The target is a phosphohistidine phosphatase from Sphingomonadales.

Target sequence: MKTLTLLRHAKSGGADDPGLLDVDRPLNNKGFRAAERMGRHLAELNLHFDAVIASPARRVAETLQAVSAGYGSPLDATFDRRLYLASPDTLIEVAREQQAERVLLVGHNPGLEELILTLVSPNAGSLREEVAAKYPTASVAEMTFSGDWADVAPGTASLTRFVRPRDLDPTLGPDAV

Starting binder sequence: DEDDEEKEAMEYFKALAELAEEEAKAGESMDDRLEWAEKLAQKRPKAGDAYEEFLRRYKELKQ

Backbone model:
Amino acid sequence: MKTLTLLRHAKSGGADDPGLLDVDRPLNNKGFRAAERMGRHLAELNLHFDAVIASPARRVAETLQAVSAGYGSPLDATFDRRLYLASPDTLIEVAREQQAERVLLVGHNPGLEELILTLVSPNAGSLREEVAAKYPTASVAEMTFSGDWADVAPGTASLTRFVRPRDLDPTLGPDAV
Amino acid sequence: DEDDEEKEAMEYFKALAELAEEEAKAGESMDDRLEWAEKLAQKRPKAGDAYEEFLRRYKELKQ
């Protein structure tokens, strides 16, 4: 069984800074707290990853740093430029290249959300409906495949976990509308 | 102020324009991101102005 876990980078700042490129945007304070809390949750679930592949964006690197702190040990990543603002098709290509059994991808929306909705059948149940409604920053989704990585394709995944920061700490949820 | 899908798409197109400029300097291509951007704009019509601005900047780089 192959496991593909997705982590969306945590909440970032710097969107209003005209001198700051998107790739260089940092996390904000809420983002650091959410990522650290999610890292602790992954440790509480006893989840392990054989490969971690991440977008090189600063907010992704900082998310991994905070998740690693909460997790209690380093989640050492290979940085792959293809994950920066990746389309769902590029993310499928990356998944098909994997050889490890438990893979974590750390990247960006909208590509991560659309990847889940592509790989998981529309009739898969309530977790898929929750992802379709919203896939927040610092959220984790876990998918499993019974076949080989090379056979990853639309409709071949089972969505087994979806955890948002607000599921762990209500103060980490979105502010009031 | 949730992670609004329309706001996400607008930010994605702004970042994509910056990426296109950096890729052009490096002699690299946008690959399937260009086709994906069109599909995304169709799903998020309120981000249409940001998508059109990205396309305008992208086309200037390819002239």

All structures and outcomes here are computed predictions rather than measurements, and real binding may differ.

What happens with the replacement L40->I, in the binder's second helix?

Result: Predicted binding is essentially unchanged, so the starting design remains the incumbent, the best design so far. Leucine and isoleucine both rest against target P110, and either seems to suit its nonpolar ring here. Elsewhere, binder E11 gains a salt bridge to target R25, while binder E28 loses one to target R81.

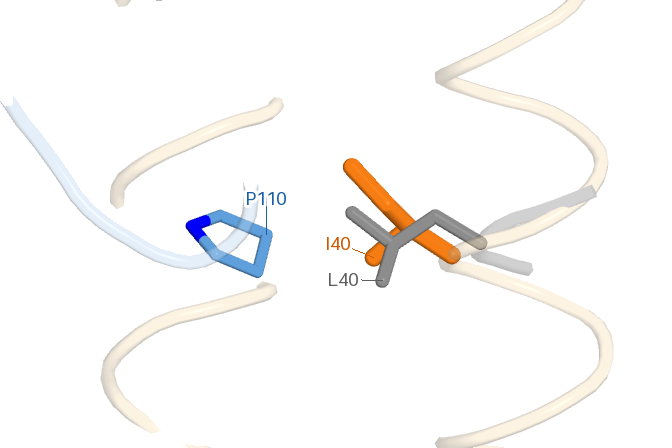
Binder L40->I beside target P110, with the old side chain in gray, the new one in orange and target residues in blue. In every panel, a dashed line is a polar contact in that particular model; the description keeps to bonds found in a majority of the models.

How does a mutant fare with E18->K in the first helix, plus W36->Y and K43->T in the second?

Result: It is predicted to bind far more weakly. Binder K43 forms a salt bridge with target E114, whereas the short, neutral threonine has no lasting contact, although binder R44 picks up that glutamate. Binder K18 trades contact with target L21 for the backbone of L20, and binder Y36 adds packing against target P110 and G111 and a hydrogen bond to E114. No single replacement can be blamed.

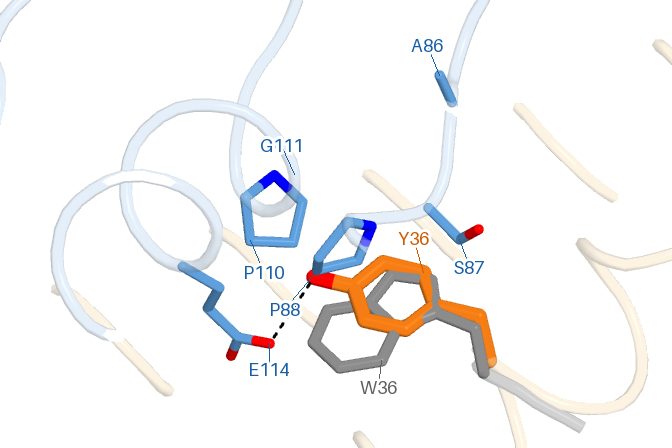
Binder W36->Y among target S87, P88, P110, G111 and E114.

What about D3->E and E8->K in the first helix, together with R33->E in the second?

Result: This mutant comes out far behind in the prediction, and cannot be placed reliably on the target. In the incumbent, binder E8 pairs with target R8 and hydrogen bonds to N109, binder R33 hydrogen bonds to the backbone of target Y84 and L85, and binder D3 has no stable partner. The charge reversals are the likely culprits, since a lysine would repel target R8 and a glutamate cannot donate hydrogen bonds as arginine does, but neither is tested alone.

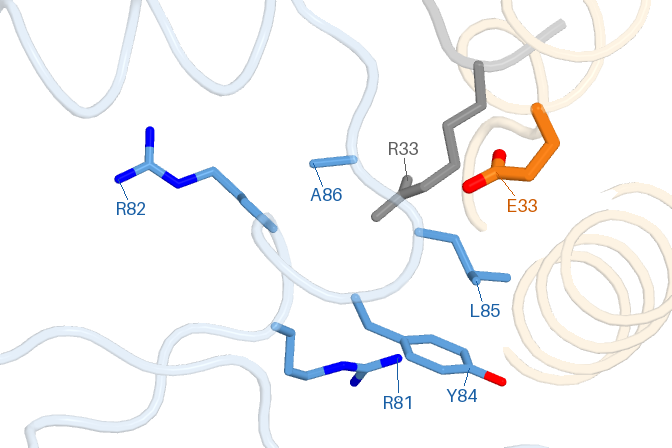
Binder R33->E, with the mutant overlaid on the incumbent's pose, near target R81, Y84 and L85.

Does D32->Q, in the second helix, make a difference?

Result: Predicted binding is reduced. Binder D32 hydrogen bonds to target S87 and T90, close to the like charge of target D89. Glutamine removes that charge and bonds to target T90 and E93, but gives up S87, and the salt bridges from binder E23 and E28 to target R81 also disappear. The longer side chain may fit this spot poorly.

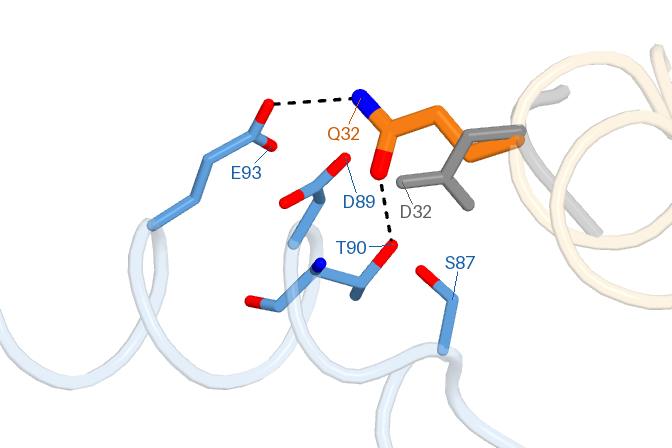
Binder D32->Q with target S87, D89, T90 and E93.

And if the same position takes serine, D32->S?

Result: The mutant comes out level in the prediction, and the incumbent keeps its aspartate. Serine preserves the hydrogen bonds to target S87 and T90. Set beside glutamine, this suggests that a short polar side chain matters more here than relieving the repulsion from target D89.

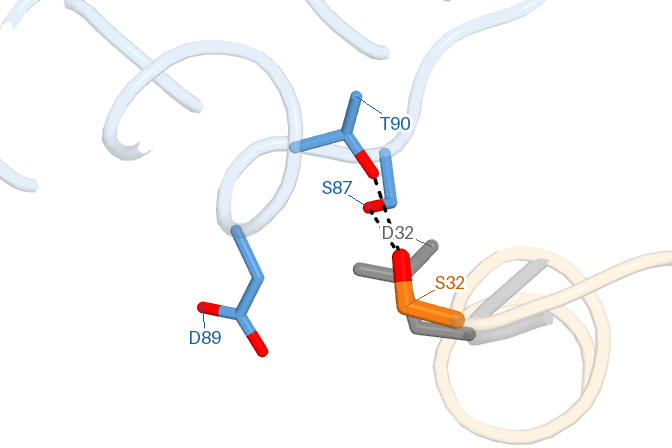
Binder D32->S with target S87, D89 and T90.

What does W36->F do, one turn along the second helix?

Result: This mutant is predicted to bind more tightly and becomes the incumbent. Tryptophan lies against target S87, P88 and E114, and phenylalanine keeps all of these while adding P110 and G111. The smaller ring probably settles more snugly between the two prolines. Binder L16 also comes into contact with target L85.

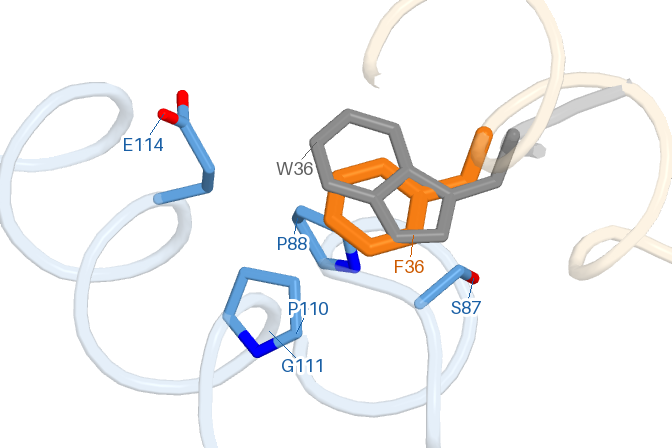
Binder W36->F among target S87, P88, P110, G111 and E114.

With phenylalanine carried forward, how does F36->M compare?

Result: It is a poorer predicted binder, so F36 stays. Methionine touches much the same patch but misses target P88, and binder Y12 loses its hydrogen bond to the backbone of target L85. A flexible chain may cover this surface less well than a flat, rigid phenyl ring.

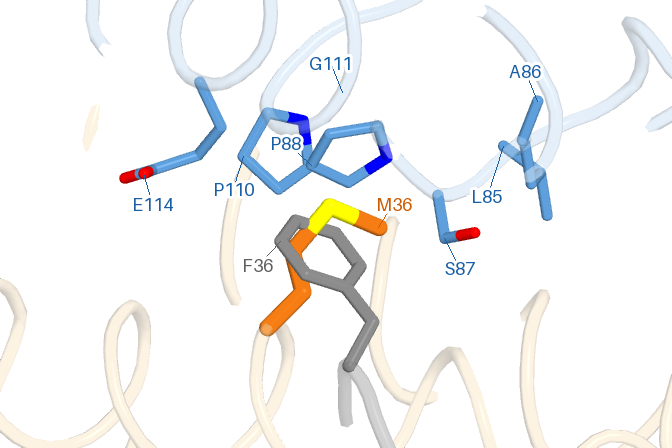
Binder F36->M near target S87, P88, P110, G111 and E114.

What follows from K14->T and A15->G in the first helix, with K62->L in the third?

Result: Predicted binding stays about the same, and none of the three is kept. Binder positions 14 and 62 have no lasting contact with the target before or after. Binder A15 sits against target D22 and L85, which glycine only grazes, so its methyl group appears to contribute little.

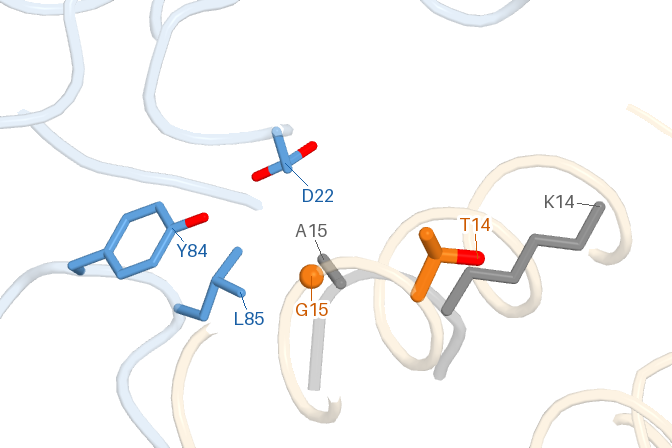
Binder A15->G and K14->T, shown with target D22, Y84 and L85.

Suppose the first helix takes E8->W, L16->F and E18->I all at once?

Result: Predicted binding is greatly reduced. Binder W8 cannot replace the salt bridge to target R8, binder F16 only brushes target L85 where leucine is in firm contact, and binder I18 lets go of target L21 and D22. The whole binder also moves on the target. The causes cannot be separated, though both mutants that replace binder E8 fall far behind.

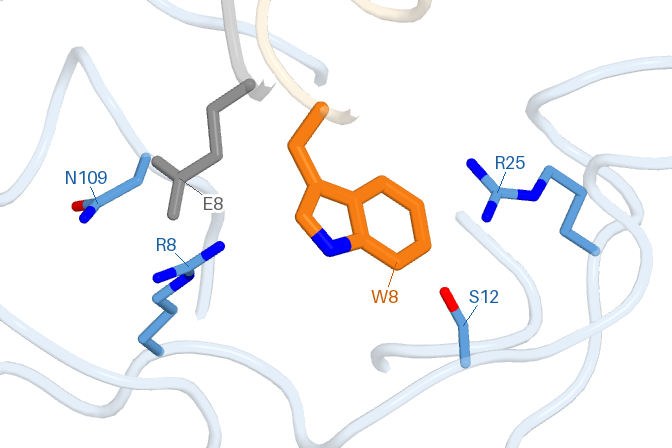
Binder E8->W near target R8, S12, R25 and N109.

Does D1->S, at the binder's amino terminus, change anything?

Result: The prediction is about even, and the incumbent stands. The aspartate has no regular partner, and serine merely skims target A133 and K134, as might be expected of a position at the fringe of the interface.

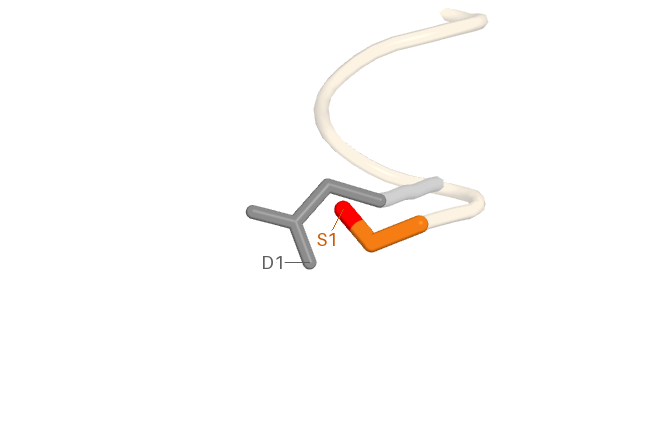
Binder D1->S, with no target residue near enough to be drawn.

What is the effect of R33->W, in the second helix?

Result: The mutant is predicted to bind about as tightly as the incumbent and is not adopted. Like arginine, tryptophan hydrogen bonds to the backbone of target Y84 and L85, and it also leans on L85, while binder D32 loses a hydrogen bond to target T90. A positive charge at binder position 33 seems unnecessary.

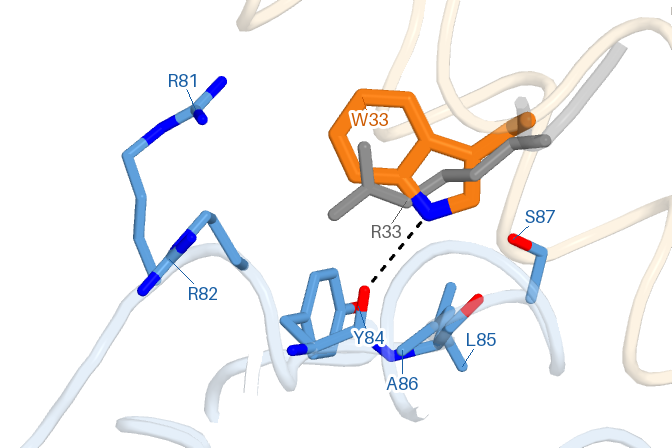
Binder R33->W near target R81, Y84, L85 and S87.

How about A15->G in the first helix, combined with R33->L and E38->K in the second?

Result: Predicted binding is roughly unchanged, so the incumbent stays. Binder G15 again makes only glancing contact, and position 38 stays clear of the target. Binder L33 gives up the backbone hydrogen bonds and rests on target S87 instead. Those bonds look dispensable, unless something else in this mutant compensates.

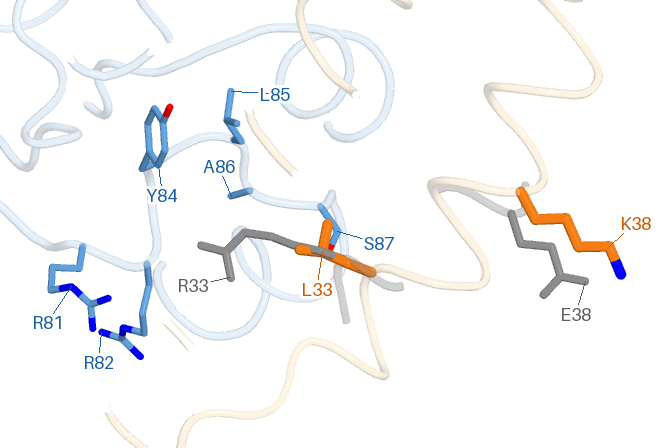
Binder R33->L and E38->K, shown with target Y84, L85 and S87.

What happens with E28->W, in the loop between the binder's first two helices?

Result: This is a much poorer predicted binder. Binder E28 forms a salt bridge with target R81. Tryptophan lies against target R81 and Y84 but offers no charge, and the bridge from binder E23 to the same arginine goes too. Added packing apparently cannot stand in for charge pairing here.

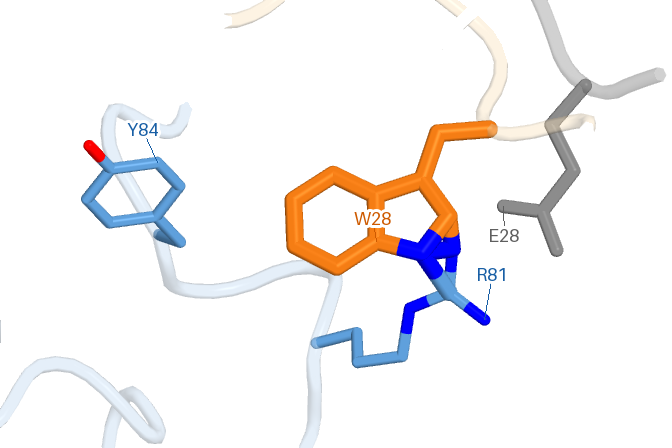
Binder E28->W beside target R81 and Y84.

Where does a mutant land with M30->I in that loop, plus A47->F and Y58->V in the third helix?

Result: It comes out ahead in the prediction, and all three replacements join F36 in the new incumbent. Their own contacts hardly explain why: binder positions 30 and 58 have no stable contact with the target, and binder F47 only grazes target P110. Elsewhere, binder L19 gains packing against target L85 and binder L40 against target E114, while binder Y12, L16 and E18 each lose a contact. The helices may settle a little differently, but no one replacement can take the credit.

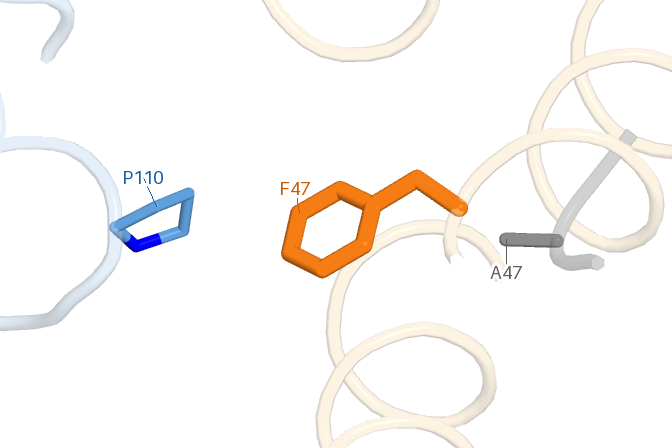
Binder A47->F near target P110.

On this new incumbent, what does L40->I do in the second helix?

Result: This time the mutant is predicted to bind more weakly, and leucine stays. Both side chains touch target P110 and E114, but with isoleucine, binder Y12, L19 and R33 all lose contacts with target L85. Isoleucine branches close to the backbone, which may nudge the helices in a way that the starting design absorbs and this one does not. A replacement's effect can depend on the sequence around it.

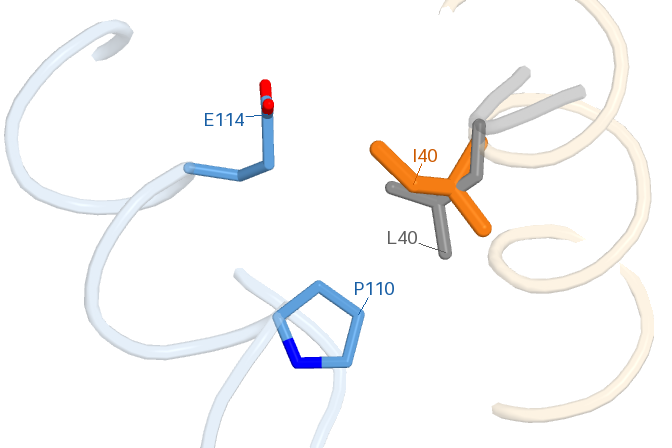
Binder L40->I beside target P110 and E114.

What comes of A15->W, in the first helix?

Result: The mutant falls behind in the prediction. Tryptophan keeps alanine's contact with target D22 and adds L21, but the salt bridge between binder E28 and target R81 is lost. Since mutants with glycine here hold level, the trouble may be bulk that displaces the binder.

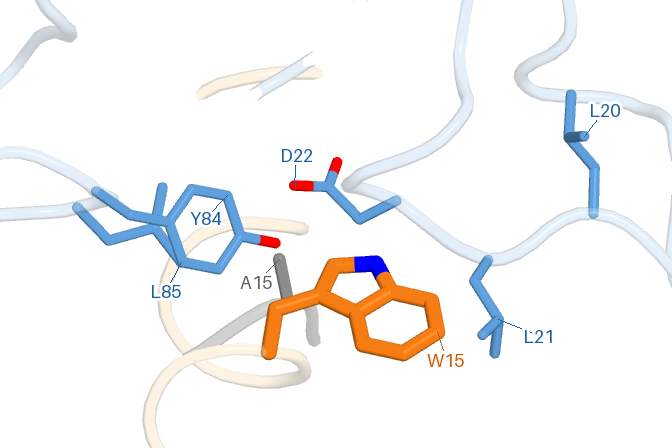
Binder A15->W near target L21, D22, Y84 and L85.

And E18->Q, one turn further along that helix?

Result: Predicted binding is much the same, and the replacement is not kept. In this incumbent, binder E18 only brushes target D22, and glutamine is just as lightly in touch with target L21. The charge seems to matter little here.

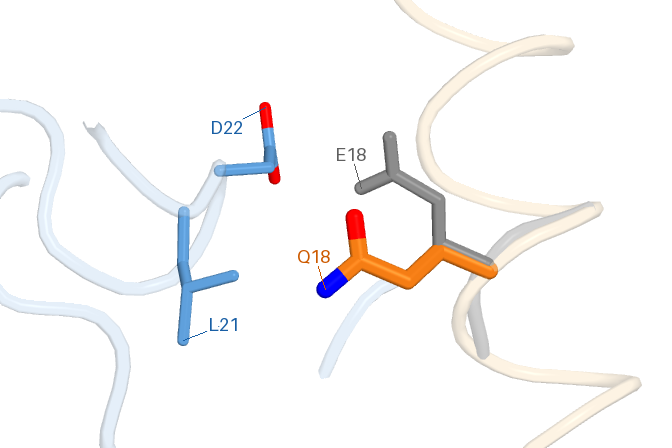
Binder E18->Q with target L21 and D22.

The best design overall carries M30->I, W36->F, A47->F and Y58->V. It is predicted to bind more tightly than the starting design, with a confidently modelled interface.

Final binder sequence: DEDDEEKEAMEYFKALAELAEEEAKAGESIDDRLEFAEKLAQKRPKFGDAYEEFLRRVKELKQ

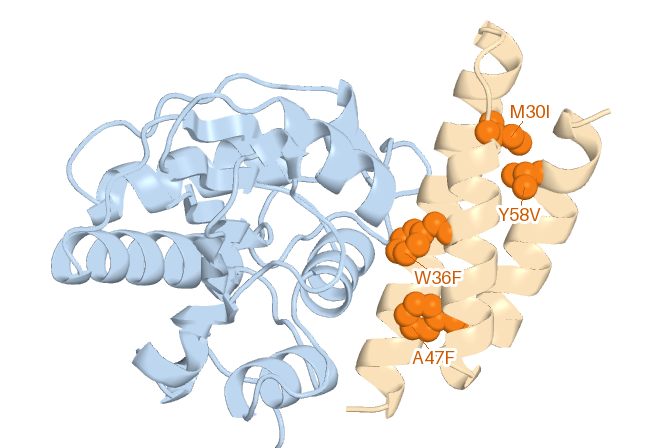
The whole final complex, with the target in pale blue, the binder in pale orange and the side chains that differ from the start as orange spheres.

So what does this target want from a binder? The predictions favor a nonpolar center. Phenylalanine at binder position 36 covers target S87, P88, P110, G111 and E114, and does better than tryptophan or methionine. Leucine is the safer choice at binder position 40, against target P110 and E114. Binder Y12 and L19 lie on target L85, though neither is varied. Binder I30, F47 and V58 are favored as a group, perhaps through the way the helices pack.

Around that center, the predictions favor complementary charges: binder E8, E11 and E28 facing target R8, R25 and R81, respectively, and binder K43 and R44 facing target E114, with R44 also reaching target E113. The evidence is most direct for binder E28, comes only from combined replacements for E8 and K43, and rests on the modelled contacts alone for E11 and R44. Binder position 32 suits a short polar side chain, aspartate or serine, that hydrogen bonds to both target S87 and T90. Binder position 15 suits a small residue, while position 33 accepts arginine, tryptophan or, in combination, leucine.

The predictions disfavor trading the salt bridges for bulky aromatics or reversed charges, lengthening binder position 32 to glutamine, and crowding position 15 with tryptophan. A larger side chain can touch more of the target and still give a poorer predicted binder.